The binder covers a patch of strands, loops and short helical stretches on a DUF6843 domain-containing protein from Chromatiaceae, a surface that mixes hydrophobic side chains, glycines and histidines with acidic residues. All structures and binding outcomes here come from prediction, and none has been measured.

Target sequence: MTTTFTLPNFKSILLCSFASALLSYSLTACSDPVQQREAEHYILPANYVGAFYVIFDQASGEPLQYQHDARQYQIPANGVLLTQAKISEGAIAADKLRFFRQNAPEQLTEITSRWLTSIDTEQAYQDNTTYIFGGGPGVYSSSELKCDIHFRGFHIGTKSQILDEVNHFDIESFIRQNKLNCD

Starting minibinder, 67 residues: MPEFKKEALKFAKKKLKKLGLDKPETFNEIKDQIKEYPDDNIYSDKDMDLLEIIFAVVRKYKKLREQ

Structure prediction before any mutation:
């Protein structure tokens, strides 16, 4: 199956490329292939709509869980999973990145439609289809922290729900108000 | 200005008008923050980042309007 989504972050390869602009191409000695991160499954509550996040390196968070050779992220009702896991970096094949709503303990409905184009491409989207939007890594830094807090953020909903500000929240305010750290 | 930023500004203008927040200062704050966003950011989801920029400004001015 060749349904690979384009992944936005090939940090190690692109950093090598950009860092050598002066030397023009000493980074061609940077031999790392594109890194593939391990499979990820996101399990959302029934009927969940809006932003959801995984915040990494949280000692009091959930331990990393695996099932079917994939990281299992069980998203709580408030949309923010705190995990002890480190953020995984690299590209991920489309069939390795999967999203579900959990209607009952043994009943999952997979959400397979992705928002892959720019914000204002209305003809690419159907009004009643549920989409997943986002998935890039984020970082929160503060002078009050001894390290950076890493997260991944997404939205789930129809086009109108994703584009409605009432379904968004400020993850950086969440981090501050809950006094999250990374030790 | 790259196309993804133009698309975001177009959306922001429409959104502000729908919400009755279309004063020039509000749009200019969004525009300034979007202009500061890197044109070639390959390390994050730039469309999600721009959407969060827009909605952060929207939330700010909705709160100010309610005061």
């Amino acid at each position: 199956m060749t349904t690979t989504f384009t992944l936005p972050n090939f940090k190690s390869i692109l950093l090598c490329s950009f860092a050598s602009a002066l030397l023009s191409y000493s980074l061609t000695a940077c031999s790392d292939p594109v890194q593939q991160r391990e499979a990820e499954h996101y399990i959302l509550p029934a009927n969940y709509v809006g932003a959801f996040y995984v915040i990494f390196d949280q000692a009091s968070g959930e331990p990393l869980q695996y099932q079917h050779d994939a990281r299992q992220y069980q998203i709580p009702a408030n949309g923010v999973l705190l995990t002890q896991a480190k953020i995984s970096e690299g590209a991920i094949a489309a069939d390795k990145l999967r999203f579900f709503r959990q209607n009952a303990p043994e009943q999952l409905t997979e959400i397979t439609s992705r928002w892959l184009t720019s914000i204002d491409t209305e003809q690419a989207y159907q009004d009643n289809t549920t989409y997943i939007f986002g998935g890039g890594p984020g970082v929160y830094s503060s002078s009050e922290l001894k390290c950076d807090i890493h997260f991944r953020g997404f939205h789930i909903g129809t086009k109108s729900q994703i584009l409605d500000e009432v379904n968004h929240f400020d993850i950086e305010s969440f981090i501050r108000q809950n006094k999250l750290n990374c030790d | 200005m790259p196309e993804f930023k133009k698309e975001a500004l177009k959306f922001a203008k429409k959104k502000l008008k729908k919400l009755g927040l279309d004063k020039p200062e509000t749009f200019n704050e969004i525009k300034d923050q979007i202009k500061e966003y890197p044109d070639d950011n390959i390390y994050s989801d730039k469309d999600m980042d721009l959407l969060e920029i827009i909605f952060a400004v929207v939330r700010k001015y909705k709160k100010l309007r309610e005061q």

The binder meets the target mainly through its first and third helices. Its Met48 lies against the target's strands around Phe133 and Gly153, its Phe11 and Leu51 share target Ile119 and Leu163, and its Phe55 rests on target Leu163 to Glu165 and His168. Each candidate is made from, and compared with, the best design so far, called the parent.

Candidate 1 carries E7K, S44T and D47V, and is expected to be a much weaker binder. In the parent, binder Glu7 sits near the like-charged target Asp120, Ser44 grazes target Pro137, and Asp47 lies against target Ser118 and Phe133. A lysine might be expected to suit Asp120, but the candidate cannot be placed reliably on the target, and the loss cannot be assigned to one edit.

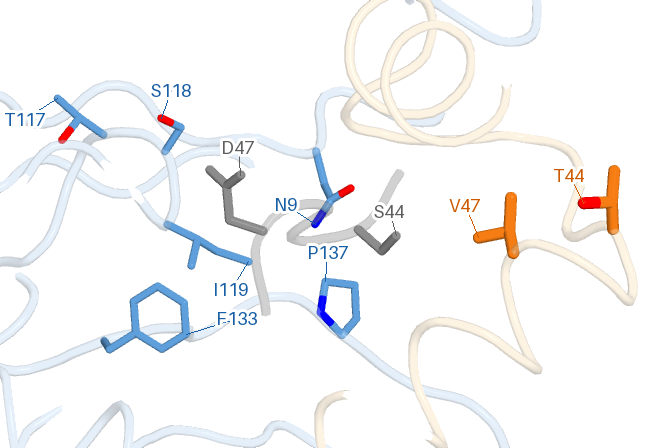
D47V and S44T overlaid on the parent's pose near target Ser118, Phe133 and Pro137, with old side chains gray, new ones orange and target residues blue. Each close-up shows one of several predicted models, with close polar atoms joined by dashes; the text follows the consensus of the predictions, so the two can differ.

Candidate 2 combines S44E, D47E and L51F, and the modelled interaction gets weaker. Binder Leu51, on helix 3, normally fits among target Ile119, Leu163 and His168. All the replacements are larger, and S44E adds negative charge facing an acidic target. Crowding or repulsion is plausible, though there is no dependable pose to confirm either.

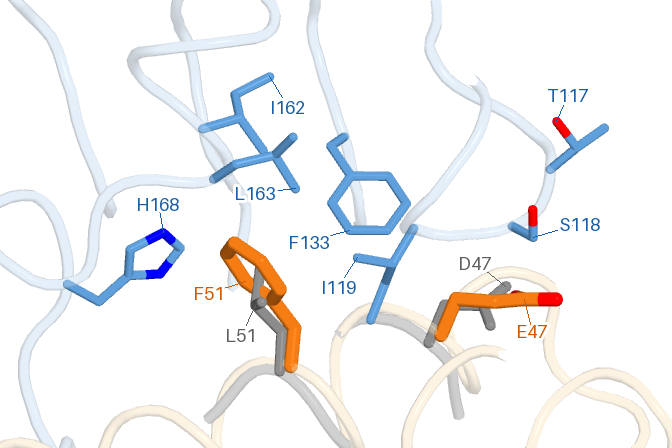
L51F and D47E beside target Ser118, Ile119, Phe133, Leu163 and His168.

Candidate 3 makes D47E alone, which is predicted to diminish binding. The charge is unchanged and the side chain grows by just one methylene, yet the binder's placement becomes uncertain. This suggests that the space beside target Ser118 and Phe133 suits the shorter aspartate. The starting design remains the parent.

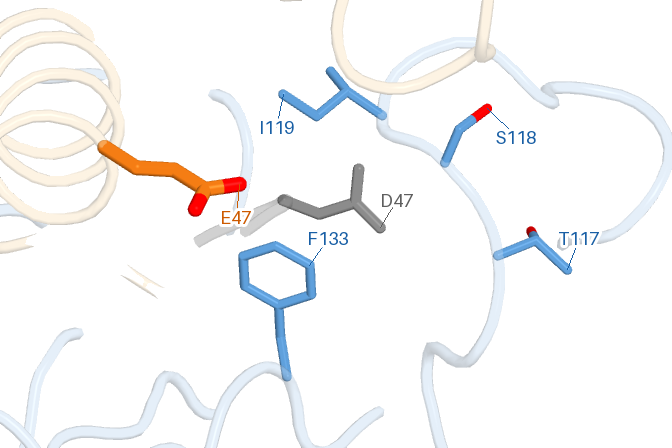
D47E overlaid on the parent's pose beside target Thr117, Ser118, Ile119 and Phe133.

Candidate 4, with D45N and M48F, is expected to be a stronger binder. In the binder's loop, Asn45 keeps the aspartate's contact with target Gly134 while shedding a negative charge. Binder Phe48 covers what methionine did: target Phe133, Gly134, Gly153, Phe154 and His155. Glycines leave the backbone exposed, and a flat ring may cover it better, although the edits are not separated here. Binder Arg59 also gains contact with target Asp170. Both edits are carried forward.

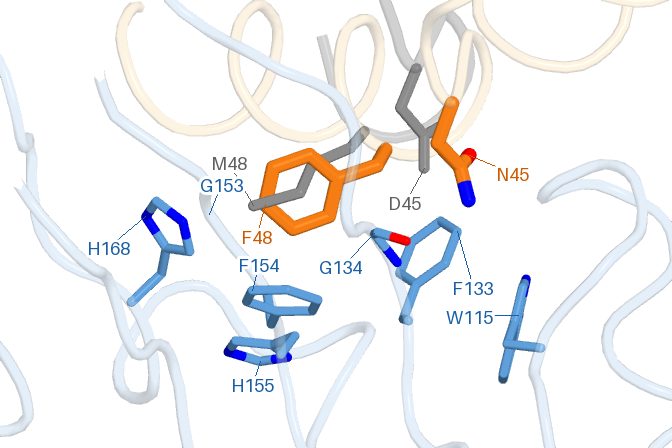
M48F and D45N with target Phe133, Gly134, Gly153, Phe154 and His155.

Candidate 5 brings F11Y, E52I and R59E, and the modelled interaction gets far weaker. No reliable pose emerges, so only the parent offers clues. F11Y adds a hydroxyl near the hydrophobic target Ile119 and Leu163, E52I removes a hydrogen bond to target His168, and R59E puts an acid where arginine meets target Phe169 and Asp170. Any of these could contribute.

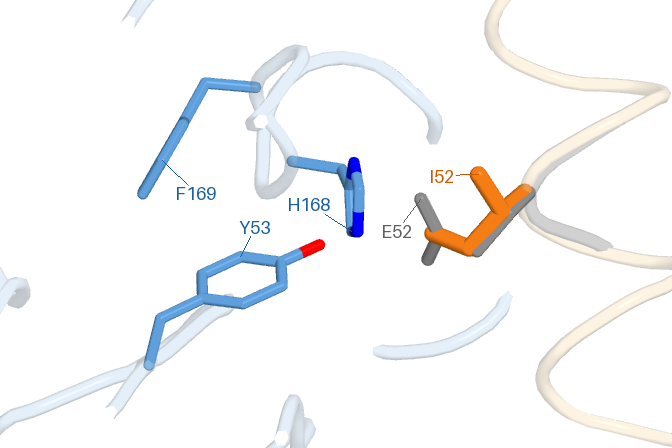
E52I overlaid on the parent's pose near target Tyr53, His168 and Phe169.

Candidate 6 introduces E7Q, K15H and A56K, which together are predicted to boost binding. Binder Gln7 stays against target Asp120 without the like charge, though a hydrogen bond to target Ser118 drops out. His15 hydrogen-bonds to target Glu165, replacing the lysine's salt bridge there and its bond to the target's Leu163 backbone. Lys56 reaches target Asp170 and pairs with Glu172, where alanine had no lasting contact. Better charge matching at binder positions 7 and 56 is a reasonable inference, and all three edits pass into the parent.

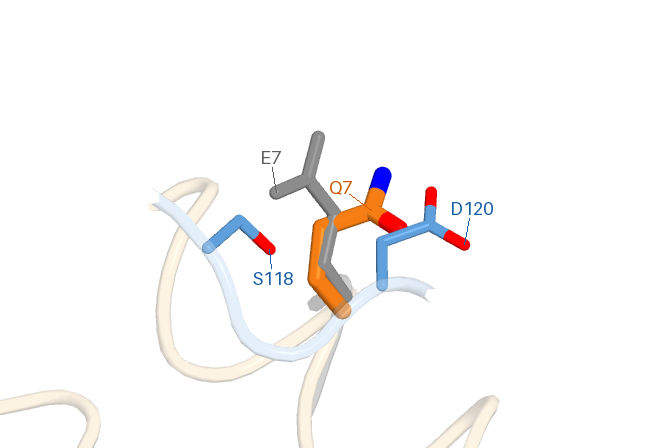
E7Q next to target Ser118 and Asp120.

Candidate 7 pairs D47V with K56S and is expected to be a much weaker binder. Binder Val47 still touches target Ser118 and Phe133, but Ser56 gives up the lysine's contacts with target Asp170 and Glu172. The lost salt bridge is one possible cause. Valine, which is branched close to the backbone and often sits poorly in helices, is another.

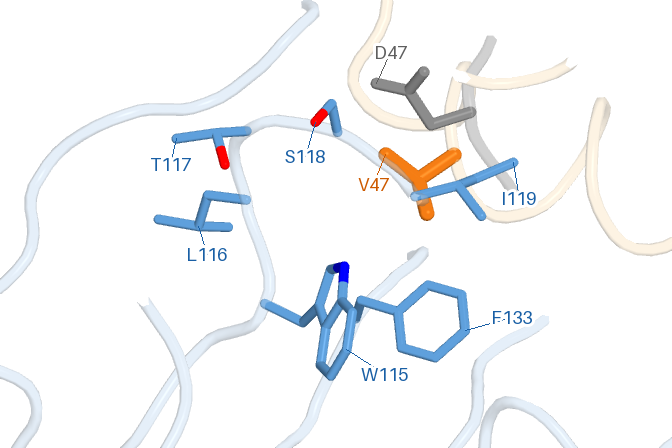
D47V among target Thr117, Ser118, Ile119 and Phe133.

Candidate 8 makes E52R, and the modelled interaction is essentially unchanged. Binder Arg52 stays against target His168 and trades the glutamate's hydrogen bond there for a salt bridge to target Glu172. Gain and loss may cancel, and the parent keeps Glu52.

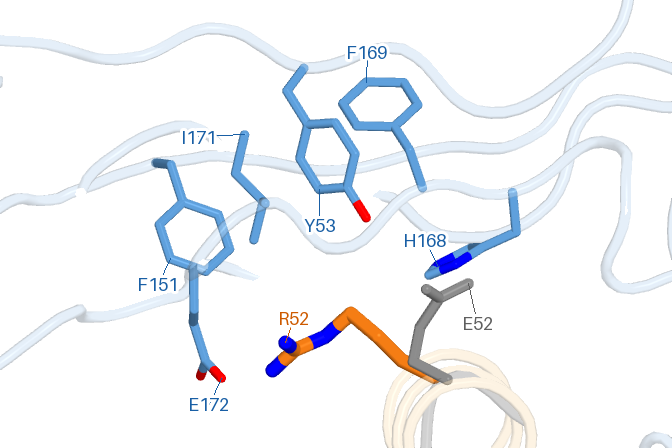
E52R with target Tyr53, His168 and Glu172.

Candidate 9 holds A8K, F48W and L51E, a set predicted to diminish binding sharply. Binder Ala8 only brushes target Ile119 in the parent, while Phe48 and Leu51 sit at the centre of the interface. The candidate has no trustworthy pose. Tryptophan may be too large for the strand surface, and burying a glutamate against target Ile119, Phe133 and Leu163 is probably costly.

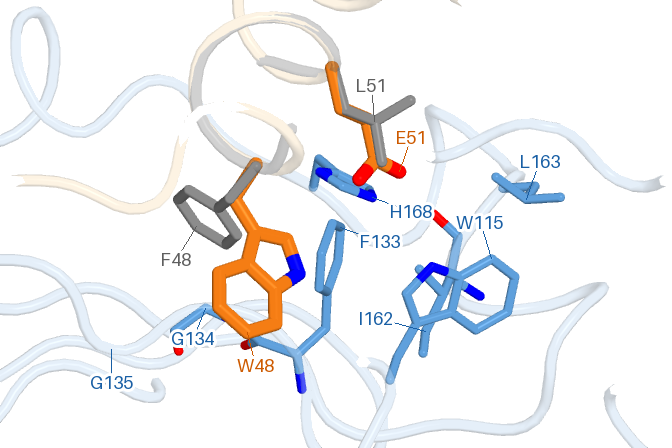
F48W and L51E overlaid on the parent's pose near target Phe133, Gly134, Leu163 and His168.

Candidate 10 has the single edit F11W, and the modelled interaction gets weaker. On helix 1, Trp11 keeps the contacts with target Ile119 and Leu163 and adds a hydrogen bond to target Glu122. Elsewhere the binder gains contacts with target His155, while its Asn45 loses a hydrogen bond to the target's Gly134 backbone. The bigger ring may shift the binder, but the contacts do not clearly explain the result.

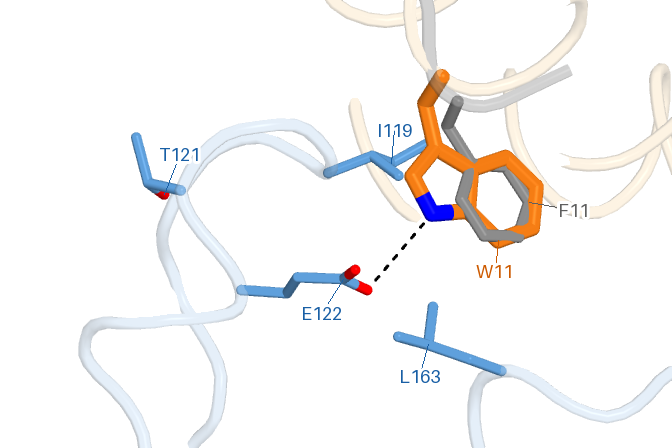
F11W beside target Ile119, Glu122 and Leu163.

Candidate 11, F48V, is expected to be a far weaker binder. Binder Val48 touches target Phe133 and His155 but no longer reaches Gly134, Gly153 or Phe154. Binder Asn45 also slips from target Gly134 to Gly136, and Lys56 switches its salt bridge from target Glu172 to Asp170. With the edit isolated, the likely reading is that position 48 needs enough reach to span the strands, which methionine and phenylalanine both have.

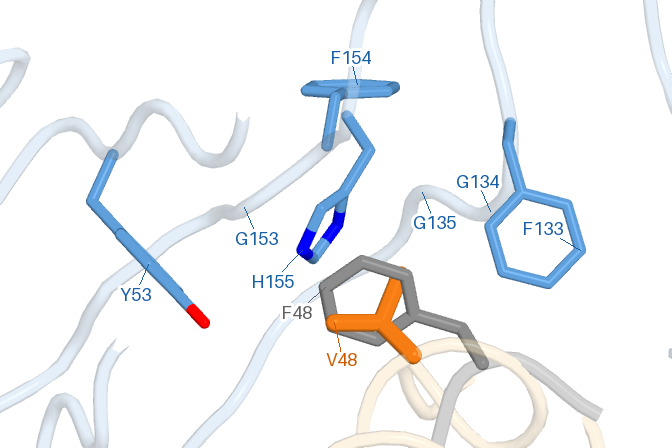
F48V facing target Phe133, Gly134, Gly153, Phe154 and His155.

Candidate 12 combines L19K, L51F and R59Q, and the modelled interaction gets much weaker. Binder Lys19 forms salt bridges with target Asp164 and Glu165, where leucine hardly made contact, and Gln59 hydrogen-bonds to the target backbone at Glu165 and Glu165's neighbour in the loop, His168. However, binder Phe51 loses target His168, and Phe55 loses target Asp164. A bulky ring at position 51 may disturb the central packing more than the new polar contacts can repay, though it is never tested alone.

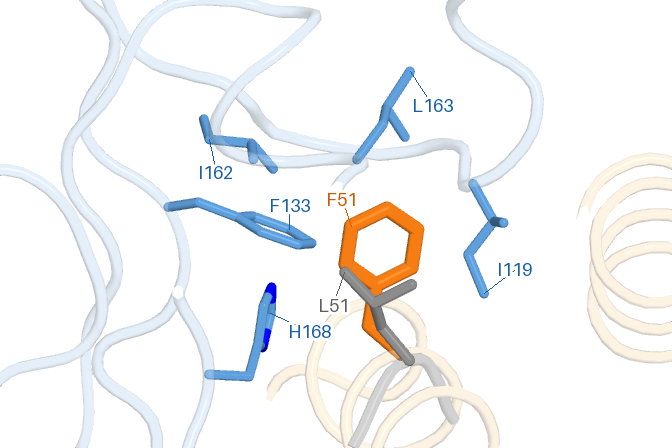
L51F among target Ile119, Phe133, Leu163 and His168.

Candidate 13 makes K10V, N45L and K62R, which are predicted to diminish binding greatly. Binder Val10 loses the lysine's faint contact with target Asp120, while Arg62 preserves the salt bridge to target Glu165. Leu45 lies on target Gly134 and Gly135, but its side chain cannot hydrogen-bond to their backbone. Losing the polar groups at binder positions 10 and 45 may be responsible.

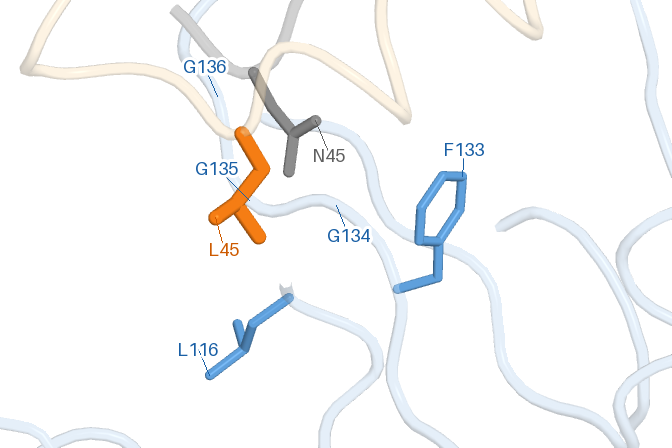
N45L near target Phe133, Gly134, Gly135 and Gly136.

Candidate 14 carries P2K and is expected to be a weaker binder. Neither proline nor lysine at this position near the binder's N-terminus keeps contact with the target. Binder Phe48 and Glu52 even gain contacts with target His155, so the interface leaves the loss unexplained.

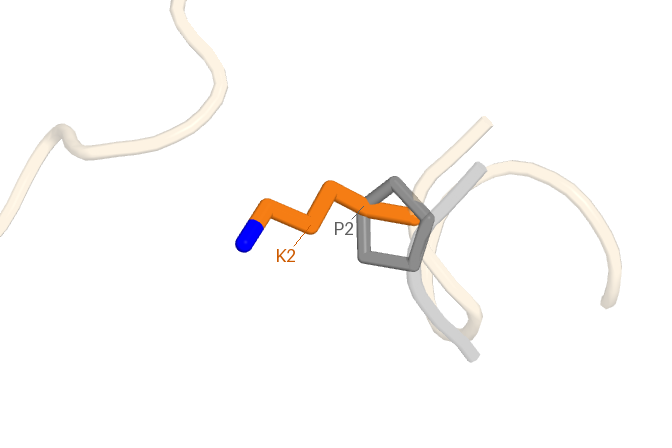
P2K, with no target residue close enough to be drawn.

Candidate 15 joins K10N with R59L, and the modelled interaction gets far weaker. Binder Lys10 and Arg59 lie by target Asp120 and Phe169 respectively, and neither replacement holds on to the target. Binder Gln7 also leaves Asp120, and Asn45 loses its bond to the target backbone. Removing positive charge opposite an acidic surface may be part of the cost.

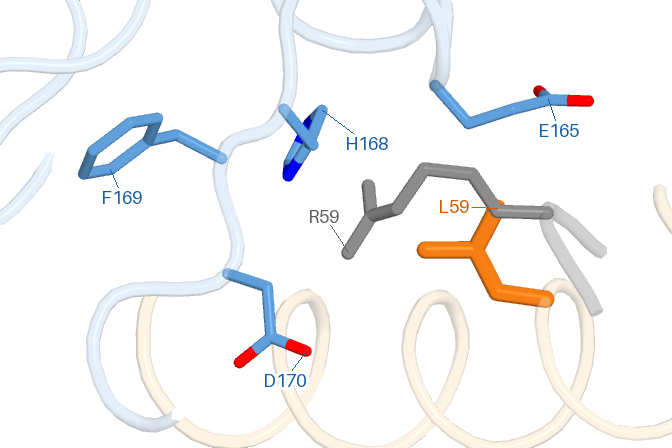
R59L near target Glu165, His168, Phe169 and Asp170.

Candidate 16 makes R59N, an edit predicted to boost binding. Binder Asn59 exchanges the arginine's contact with target Phe169 for a place against Glu165 and a hydrogen bond to its backbone. Binder Glu52 gains hydrogen bonds to target Tyr53 and His155, and Phe48 also meets His155, while Asn45 loses its backbone bond. A short amide appears to suit this target loop. Glutamine bonds similarly in candidate 12, where the accompanying edits may mask any benefit. R59N is kept.

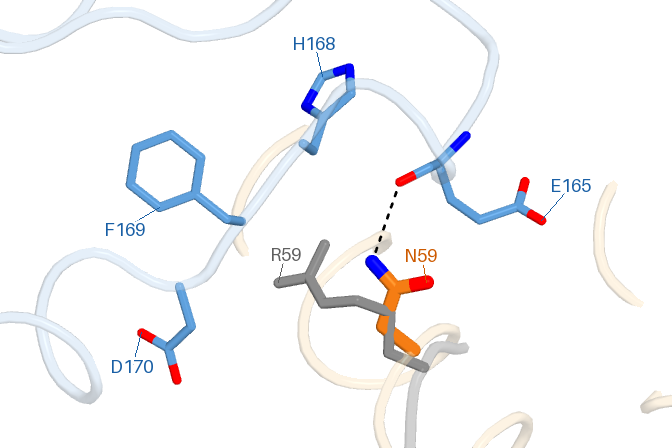
R59N near target Glu165, His168, Phe169 and Asp170.

Candidate 16 is the best design overall. It carries E7Q, K15H, D45N, M48F, A56K and R59N, has a confidently modelled interface, and is expected to be a much stronger binder than the starting design.

Final sequence: MPEFKKQALKFAKKHLKKLGLDKPETFNEIKDQIKEYPDDNIYSNKDFDLLEIIFKVVNKYKKLREQ

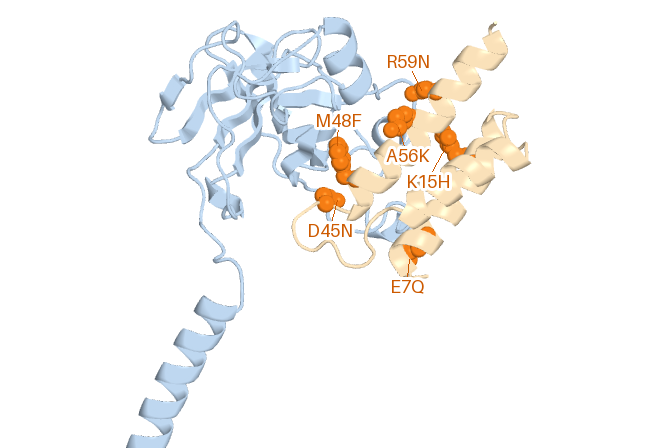
The whole final complex, with the target pale blue, the binder pale orange and the side chains that differ from the start as orange spheres.

Against this target, the predictions favor a closely fitted hydrophobic centre. Binder position 48 does best with phenylalanine across the target strands at Phe133, Gly134 and Gly153 to His155. The binder's Phe11 and Leu51 cover the area around target Ile119, and its Phe55, never edited, lies along target Leu163 to Glu165 and His168.

Around that centre, they favor polar side chains matched to an acidic rim. The best design has Gln7 and Lys10 at target Asp120, Lys56 at target Asp170, and His15, Asn59 and Lys62 at target Glu165, although only Asn59 is tested on its own. Binder position 47 does best as aspartate, position 45 as asparagine, and position 52 accepts either glutamate or arginine.

The predictions argue directly against valine at binder position 48, tryptophan at 11, glutamate at 47 and lysine at 2. Less certainly, because the edits come in groups, they argue against bulk or charge at 51 and against hydrophobic replacements at 10, 45, 47, 52 and 59.